# Design review: a minibinder for methylated-DNA--protein-cysteine methyltransferase

The target was methylated-DNA--protein-cysteine methyltransferase from unclassified Candidatus Bipolaricaulota.

Target sequence: MHWGAVRTSWGIFHTAWDEHGICRLEFPGRRPAARPTSSQLLTRLTRELEAFFQGERREFSLPLSLAGTPFQLAVWEELRKVPYGTVVSYGELASRIGRPRAARAVGGAVGANPVPILIPCHRVVRASGELGGFGPGPEWKRRLLELEGALEKGPGRLLGGRAPSAAPAEA

Starting binder sequence: MTMVEYVAAFMRIDAAGDEAALDALFIQMLRDHARPDPGAKDPPKPKDQKFSDTEIREAFEKLGLSDDQLSRFLFRLWDFAERQ

Predicted starting complex, target first:
């Protein structure tokens, strides 16, 4: 496993990767900035994240290398389907994975996401409209939602619509 | 069996509605593809076993299967693991 600094206009993130893809993304302030490292994957992640922060990119094309329990994988798969500029509730996400009563457990899997932004856990909010938790902290969640146009700037309200369901109908 | 072979078998067995064969398939898949926890003294419960997201996605891509079929596979795998 390799580590490197992702230097962006929003700060210095850190990432881990292996031969299969990006394994982890850490927000600024967790560690001292890593020394410069040369990697095609790190260069590509840095470029895509900066374009995302500039509002020029809405989706990522980076390969990911994640491991999870069956439940975590099911939740993360549905998270990947939540479009830019939209939000879903924990309860709606639970319904999409076929477990409508599991919103609390879904919150656990959302919080275990090792690659925030790339898997858009910031787009999951409470049904009340409260933002809910976010591992890097609530200000980062607000900033991401404001960038995407899903939250009014300042002490505003959610503007994003409900993301369309991508879960298949029961066969 | 490889992950590709397990996913292909899943598609056939799930379409046939054979719940017992699906359970048997997932038992074998856990044995072959669940990631070991290095240094763990006891094997984890099936619901706590970890799988490679990349390996599963690559199998779906190789077979030309949709994201909806992937979601169903992960739902069925989770449902099975919870019942163990």

All structures and binding outcomes here were predicted by computation, and none was measured.

## 1. F75E+L77K+D79N

The predicted affinity conferred by F75E+L77K+D79N trailed far behind that of the starting design, which remained the incumbent. On binder helix 4, F75 had lain against target I97, G98 and R99, L77 had covered target P70, and D79 had formed a salt bridge with target R99. The variant could not be placed reliably, so its contacts were unknown. Charging hydrophobic positions while neutralizing the acid plausibly did the damage, but the swaps could not be judged separately.

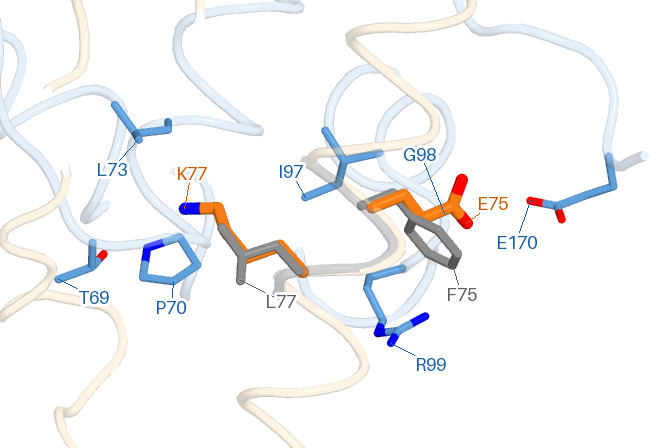
F75E and L77K, overlaid on the earlier design's pose, with old side chains in gray, new ones in orange and target residues, including P70, I97 and R99, in blue. These views use one predicted model apiece and draw its polar contacts as dashes; the text follows the consensus of the predictions, so the two can differ.

## 2. D48I+K50I+F51H

With D48I+K50I+F51H, modelled binding suffered badly. In this binder loop, D48 had grazed target T69 and K50 had rested on target G68. Binder F51 had made a backbone hydrogen bond with that glycine and touched target P70. No dependable arrangement emerged for the variant, leaving it unclear which swap was responsible.

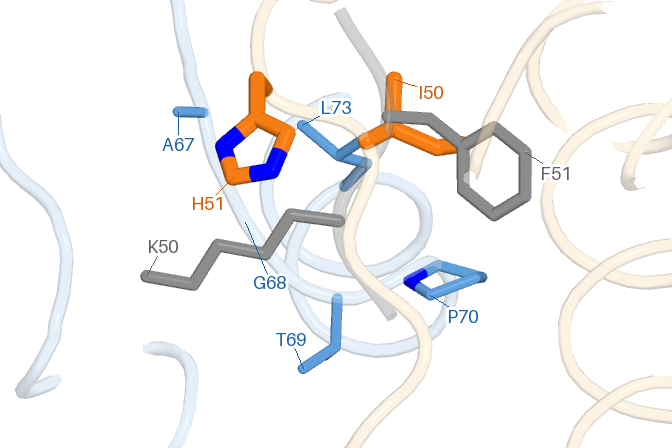
K50I and F51H beside target A67, G68, T69 and P70.

## 3. D68G

With D68G present, the binder's predicted hold on the target stayed about the same, and the swap was not kept. Binder D68, on helix 4, had only brushed target K81, and glycine made no lasting contact. Elsewhere, binder W78 gained contact with target I97. The aspartate appeared to contribute little.

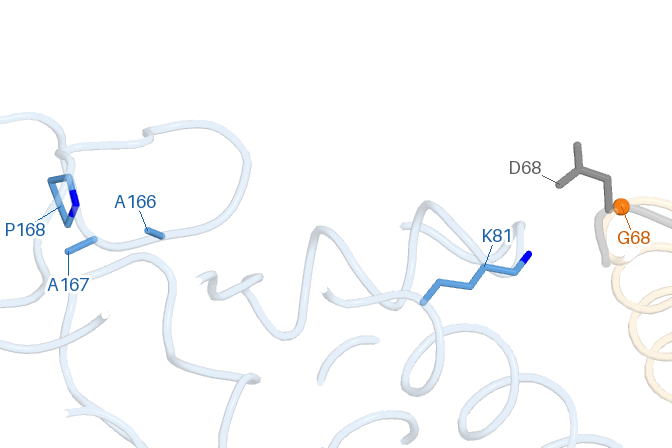
D68G with target K81, A166, A167 and P168.

## 4. E58R

The affinity computed for E58R exceeded that of the incumbent, and this variant took its place. On binder helix 3, E58 had not engaged the target consistently. Arginine both hydrogen-bonded to target H20 and lay against it. Its longer reach and hydrogen-bond donors probably turned an idle position into a useful one.

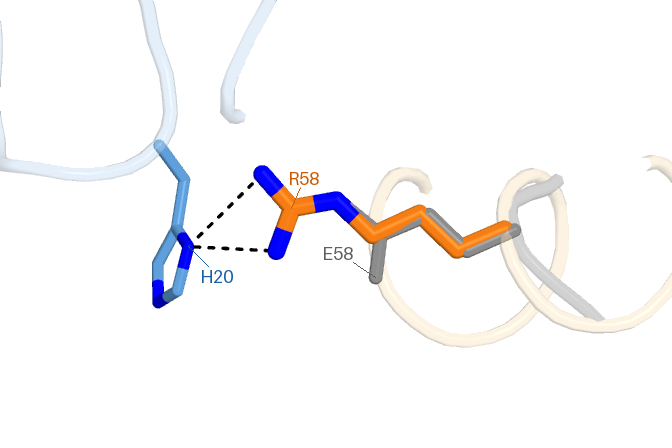
E58R beside target H20.

## 5. R57Q

As for R57Q, predicted binding was essentially unaffected, and the incumbent stayed. Binder R57, on helix 3, had formed a salt bridge with target E77 while lying against the similarly charged target R80. Glutamine hydrogen-bonded to that glutamate instead, and binder T54 and R58 lost their packing against target H20. Relief of charge repulsion may have offset the lost contacts.

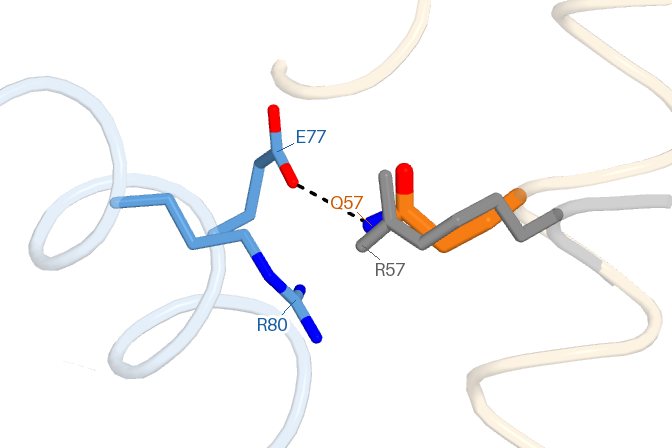
R57Q with target E77 and R80.

## 6. K50V+W78A

Once K50V+W78A was present, the binder's hold was predicted to tighten greatly, and both swaps were carried forward. In the binder loop, V50 touched target A67 as well as G68, where lysine had met only G68. On helix 4, W78 had spread across target P70, F71, I97 and R99, whereas alanine reached only P70. Binder R35 also lost contact with target A67, and binder D53 with target L73.

The shrinking contacts did not explain so large a gain. Valine may have suited the small residues of the target loop, or removing tryptophan may have let helix 4 settle more comfortably. Neither swap was tested alone.

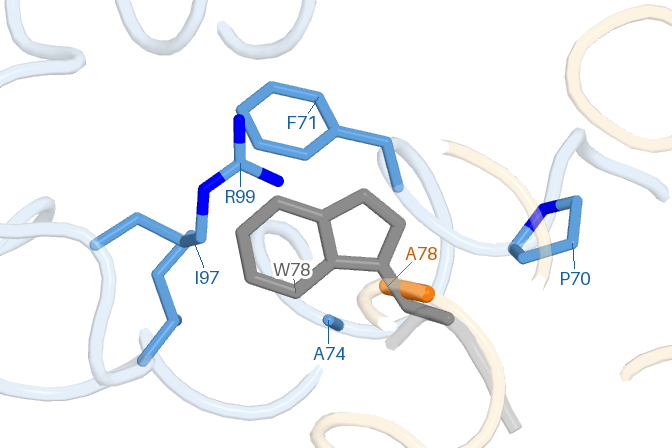
W78A with target P70, F71, I97 and R99.

## 7. P46L+D53Y+F75R

The expected affinity with P46L+D53Y+F75R roughly equalled that of the incumbent, which was retained. Binder position 46 lost a marginal contact with target P70. On helix 3, Y53 kept the backbone hydrogen bond to target L66, replaced a salt bridge to target R80 with hydrogen bonds to target E77 and R80, and reached target L73. Binder F75 had by now contacted target A74, E78, R96 and I97, while arginine met only I97. These changes may have cancelled, or each may have mattered little.

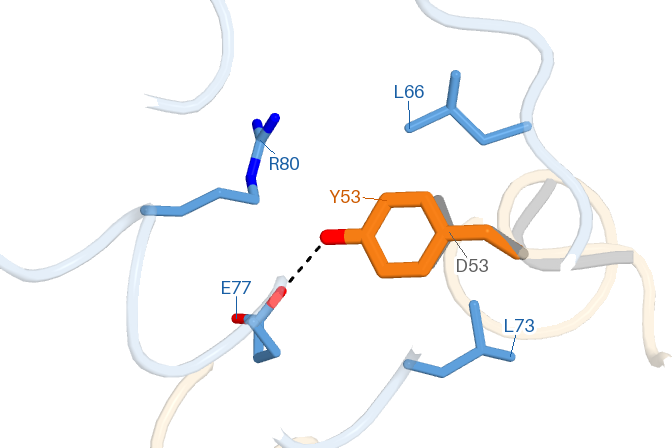
D53Y among target L66, L73, E77 and R80.

## 8. A81S

In the case of A81S, modelled binding hardly moved, and alanine stayed. Both side chains at this helix 4 position sat against target P70. Serine was probably small enough to fit, with its hydroxyl bringing no evident benefit.

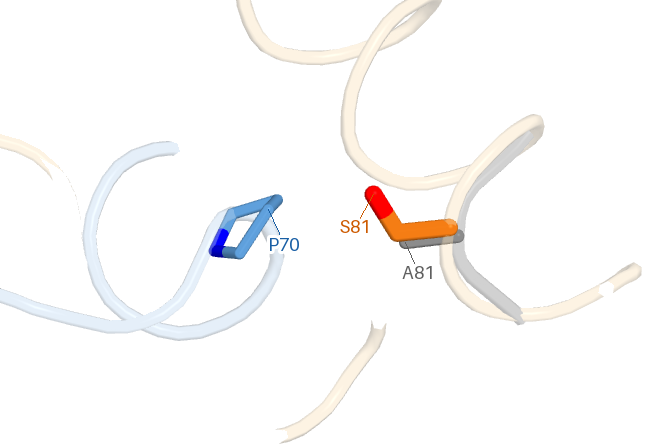
A81S beside target P70.

## 9. D53L

With D53L in place, the predicted grip held steady, and the swap was not adopted. Leucine gave up the salt bridge to target R80 but kept the backbone bond to target L66 and added contact with target L73. Binder D67 gained a salt bridge to target R80, while binder R58 lost its packing against target H20. Together with the tyrosine variant, this suggested that the binder's backbone at position 53 mattered more than its charge.

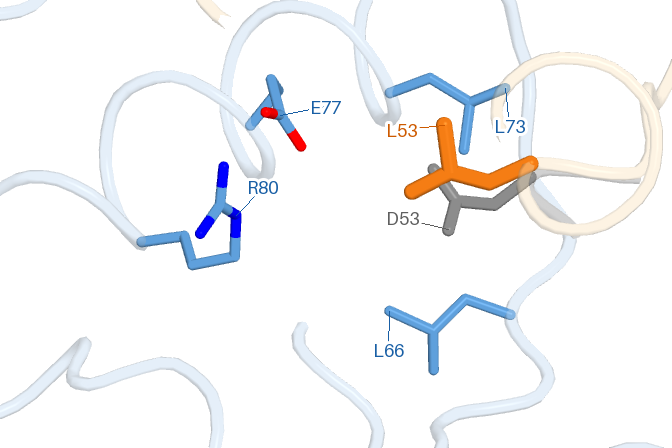
D53L with target L66, L73, E77 and R80.

## 10. L77Q

The predicted affinity conferred by L77Q fell far below the incumbent's. Glutamine still touched target P70, as leucine had. Elsewhere, binder D53 gained contact with target L73, and binder D68 lost a salt bridge that the incumbent made to target K81. The likeliest explanation was chemical: a proline ring offers a nonpolar surface, and a polar amide placed against it gives up water without gaining hydrogen bonds in return.

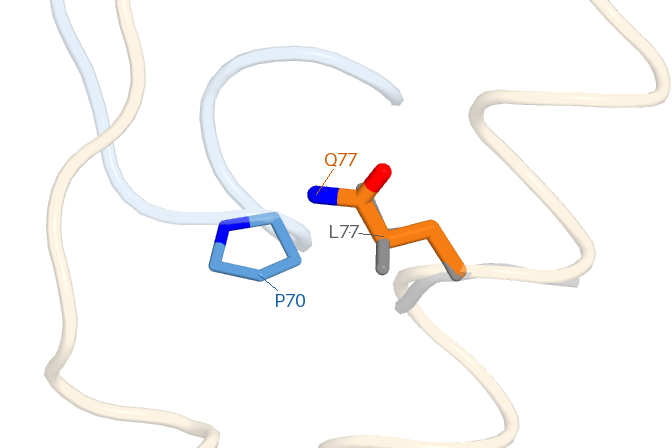
L77Q beside target P70.

## 11. F51L+D68E+S71A

For F51L+D68E+S71A, computed binding was about unchanged, so the incumbent stood. Binder L51 kept the backbone bond to target G68 without phenylalanine's contact with target P70. Binder E68 lost aspartate's salt bridge to target K81. Binder S71 had hydrogen-bonded to target E78 and K81, which alanine only skimmed. These polar contacts from helix 4 appeared dispensable, as did the aromatic ring in the loop.

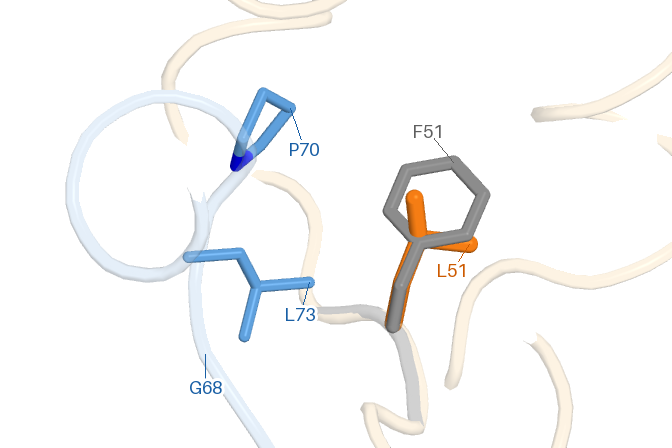
F51L with target G68, P70 and L73.

## 12. R57W

When R57W was present, the modelled hold loosened sharply. Tryptophan still lay against target R80 but lost arginine's salt bridge to target E77. Since glutamine had been tolerated in an earlier incumbent, loss of charge alone was an unlikely cause. The position more probably needed a flexible polar partner for that glutamate, or had little room for a rigid ring.

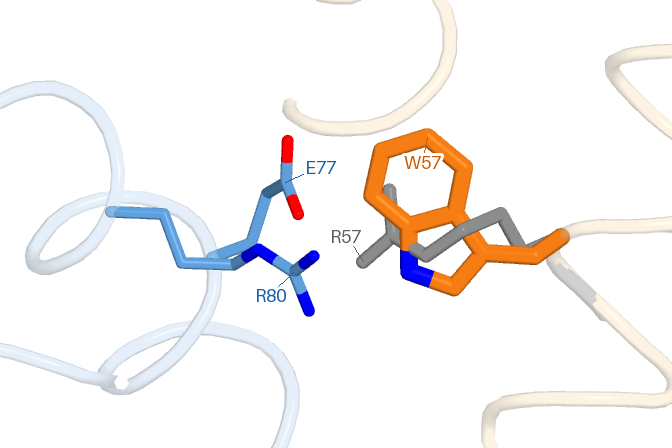
R57W beside target E77 and R80.

## 13. V50K+D53Y+E82D

The affinity predicted for V50K+D53Y+E82D about matched the incumbent's, and none of the swaps was kept. Restoring binder K50 removed the contact with target A67. Binder Y53 again traded its salt bridge for hydrogen bonds to target E77 and R80 and touched target L73. On helix 4, D82 added a salt bridge to target R99, which E82 had simply rested against. Tolerance of lysine hinted that valine was not essential to the earlier gain, although the accompanying swaps could have masked a cost.

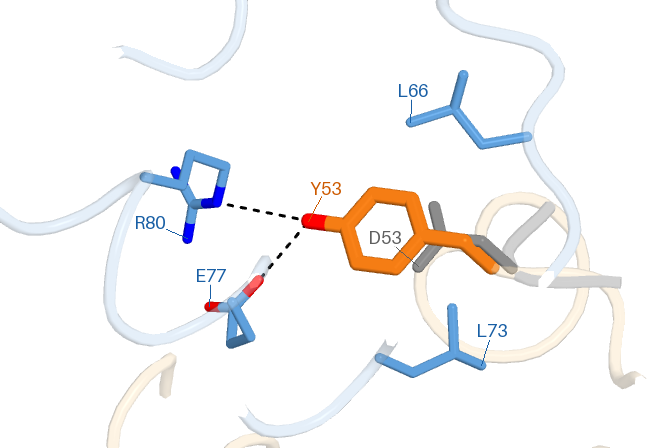
D53Y shown with target L66, L73, E77 and R80.

## 14. D37L+F51I+F75R

With D37L+F51I+F75R, predicted binding improved, and the variant became the incumbent. Binder L37 reached target T69 from a loop position where aspartate had made no consistent contact. Binder I51 preserved the backbone bond to target G68 but no longer touched target P70, and binder R75 retained only target I97 from phenylalanine's broader footprint.

Elsewhere, binder D53 reached target L73, T54 hydrogen-bonded to the backbone of target L66, and S71 hydrogen-bonded to target E77. Binder D67 no longer sat near the like charge of that glutamate, although binder L70 lost its packing there and binder D68 lost its salt bridge to target K81. The new leucine contact and these adjustments may all have helped, but no single swap could be credited.

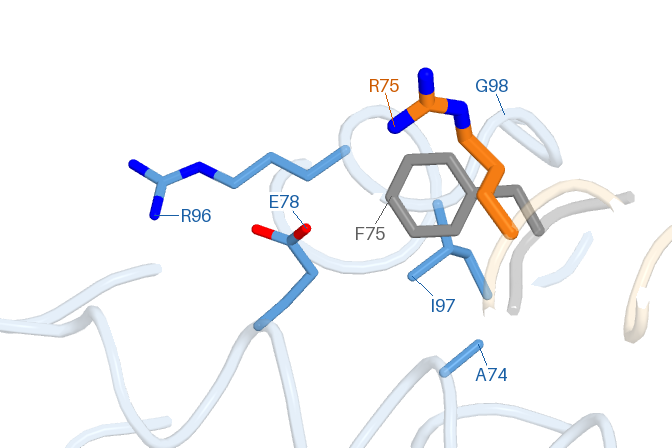
F75R with target A74, E78, R96 and I97.

## 15. I51R+R57F+L70A

With I51R+R57F+L70A present, the expected hold weakened greatly. In the incumbent, binder I51 had bonded to the backbone of target G68, R57 had paired with target E77, and L70 had lightly touched the same glutamate. The variant's placement was too uncertain to assign contacts. Phenylalanine at binder position 57 echoed the tryptophan result, though either other swap could have contributed.

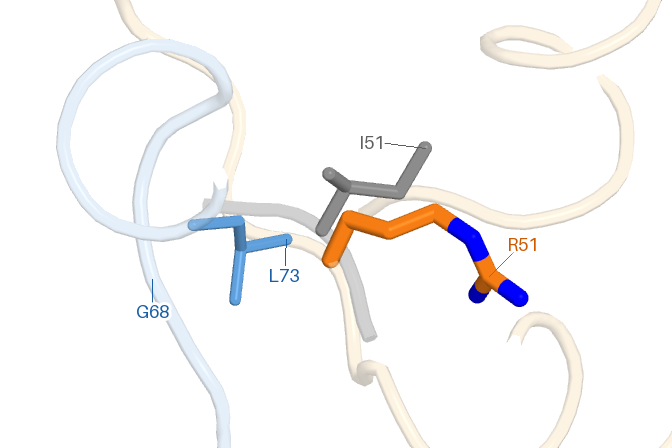
I51R with target G68 and L73.

## 16. I51Q+R57Y+R75M

The computed affinity of I51Q+R57Y+R75M trailed the incumbent's by a wide margin. Binder Q51 kept the backbone bond to target G68, and M75 touched target G98 as well as I97. Binder Y57 replaced the salt bridge to target E77 with a hydrogen bond. Nearby, binder D53 lost target L73 and its salt bridge to target R80, and T54 lost its bond to target L66.

A hydrogen bond to the glutamate was thus no guarantee of success. The bulky ring may have disturbed helix 3, though its effect was not isolated.

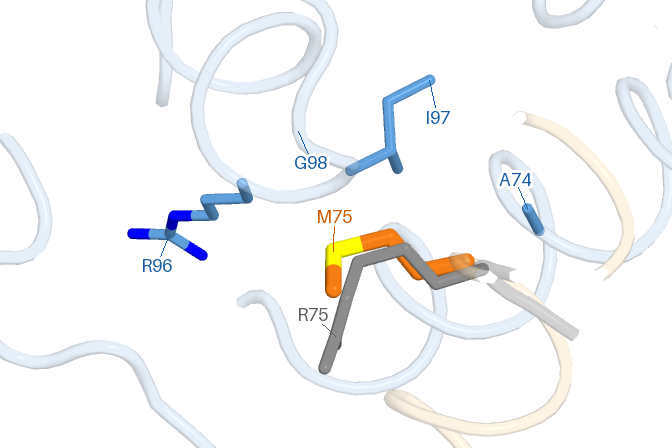
R75M with target A74, R96, I97 and G98.

## 17. I51L

As for I51L, modelled binding was practically unaffected, and isoleucine stayed. Leucine made the same backbone hydrogen bond to target G68, and binder L70 regained contact with target E77. Either aliphatic side chain appeared able to support an interaction made through the main chain.

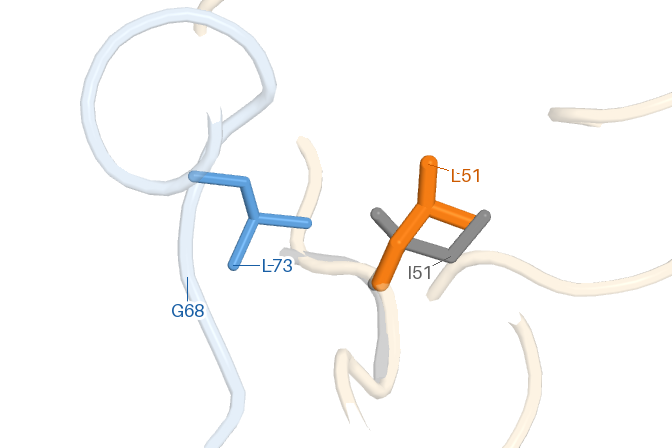
I51L beside target G68 and L73.

## 18. L74R+A81E

Once L74R+A81E was introduced, the predicted grip slackened severely. Binder R74 kept leucine's contacts with target L73, A74 and E77 and added a salt bridge to the glutamate. Binder E81 kept alanine's contact with target P70 and reached target F71, hydrogen-bonding to its backbone. Binder E82 also gained a salt bridge to target R99.

However, binder T54 and S71 lost their hydrogen bonds to target L66 and E77, respectively, and binder R57 came away from target R80. Large charged groups on a mostly nonpolar patch probably cost more than the new bonds repaid, although the blame could not be divided between the swaps.

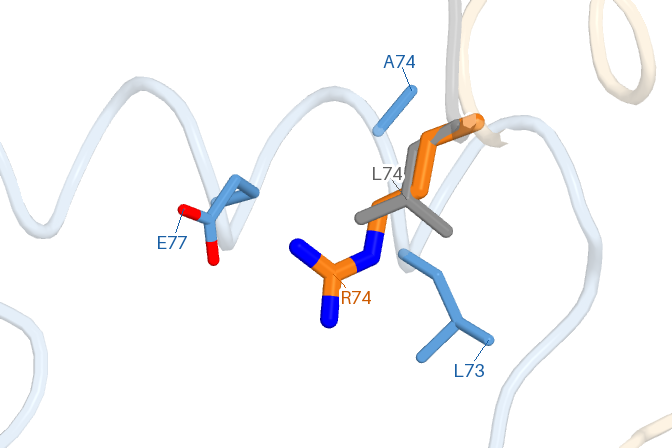
L74R with target L73, A74 and E77.

## The final design

Variant 14 was the best overall, with predicted binding far better than the start's and a confidently modelled interface. It carried D37L+K50V+F51I+E58R+F75R+W78A.

Final binder sequence: MTMVEYVAAFMRIDAAGDEAALDALFIQMLRDHARPLPGAKDPPKPKDQVISDTEIRRAFEKLGLSDDQLSRFLRRLADFAERQ

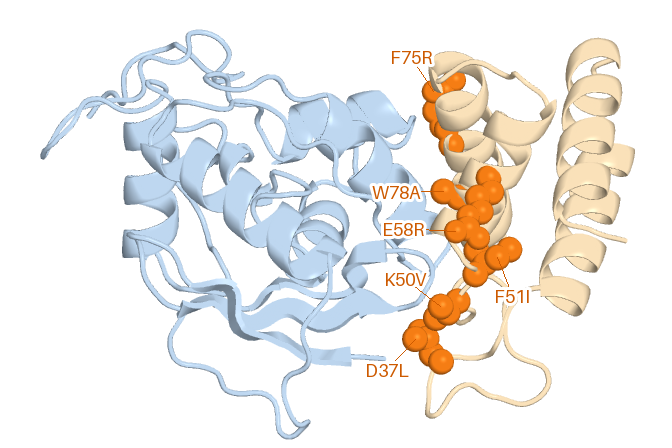
The final complex, with the target in pale blue, the binder in pale orange and side chains that differ from the start as orange spheres.

## What this target wants from a binder

The predictions favored nonpolar cover for target P70, L73 and A74, supplied by binder L74 and L77, with the clearest evidence for L77. Small residues suited the neighboring binder positions: alanine at 78 was part of a large gain, and alanine or serine served at 81.

Along the target loop, the favored designs kept backbone hydrogen bonds from binder positions 51 and 53 to target G68 and L66. Position 51 accepted phenylalanine, leucine or isoleucine, and position 53 accepted aspartate, leucine or tyrosine. Hydrophobic binder L37 and V50 met the same loop, though each arrived with other swaps. On helix 3, the predictions favored arginine at 58 for target H20, and arginine or glutamine at 57 for target E77. Binder positions 68 and 71 appeared more forgiving.

The predictions argued against aromatic rings at binder position 57, polar or charged residues at 77, and large charged residues at 74 and 81 together. They favored matching each side chain's size and polarity to the surface beneath it over simply adding contacts.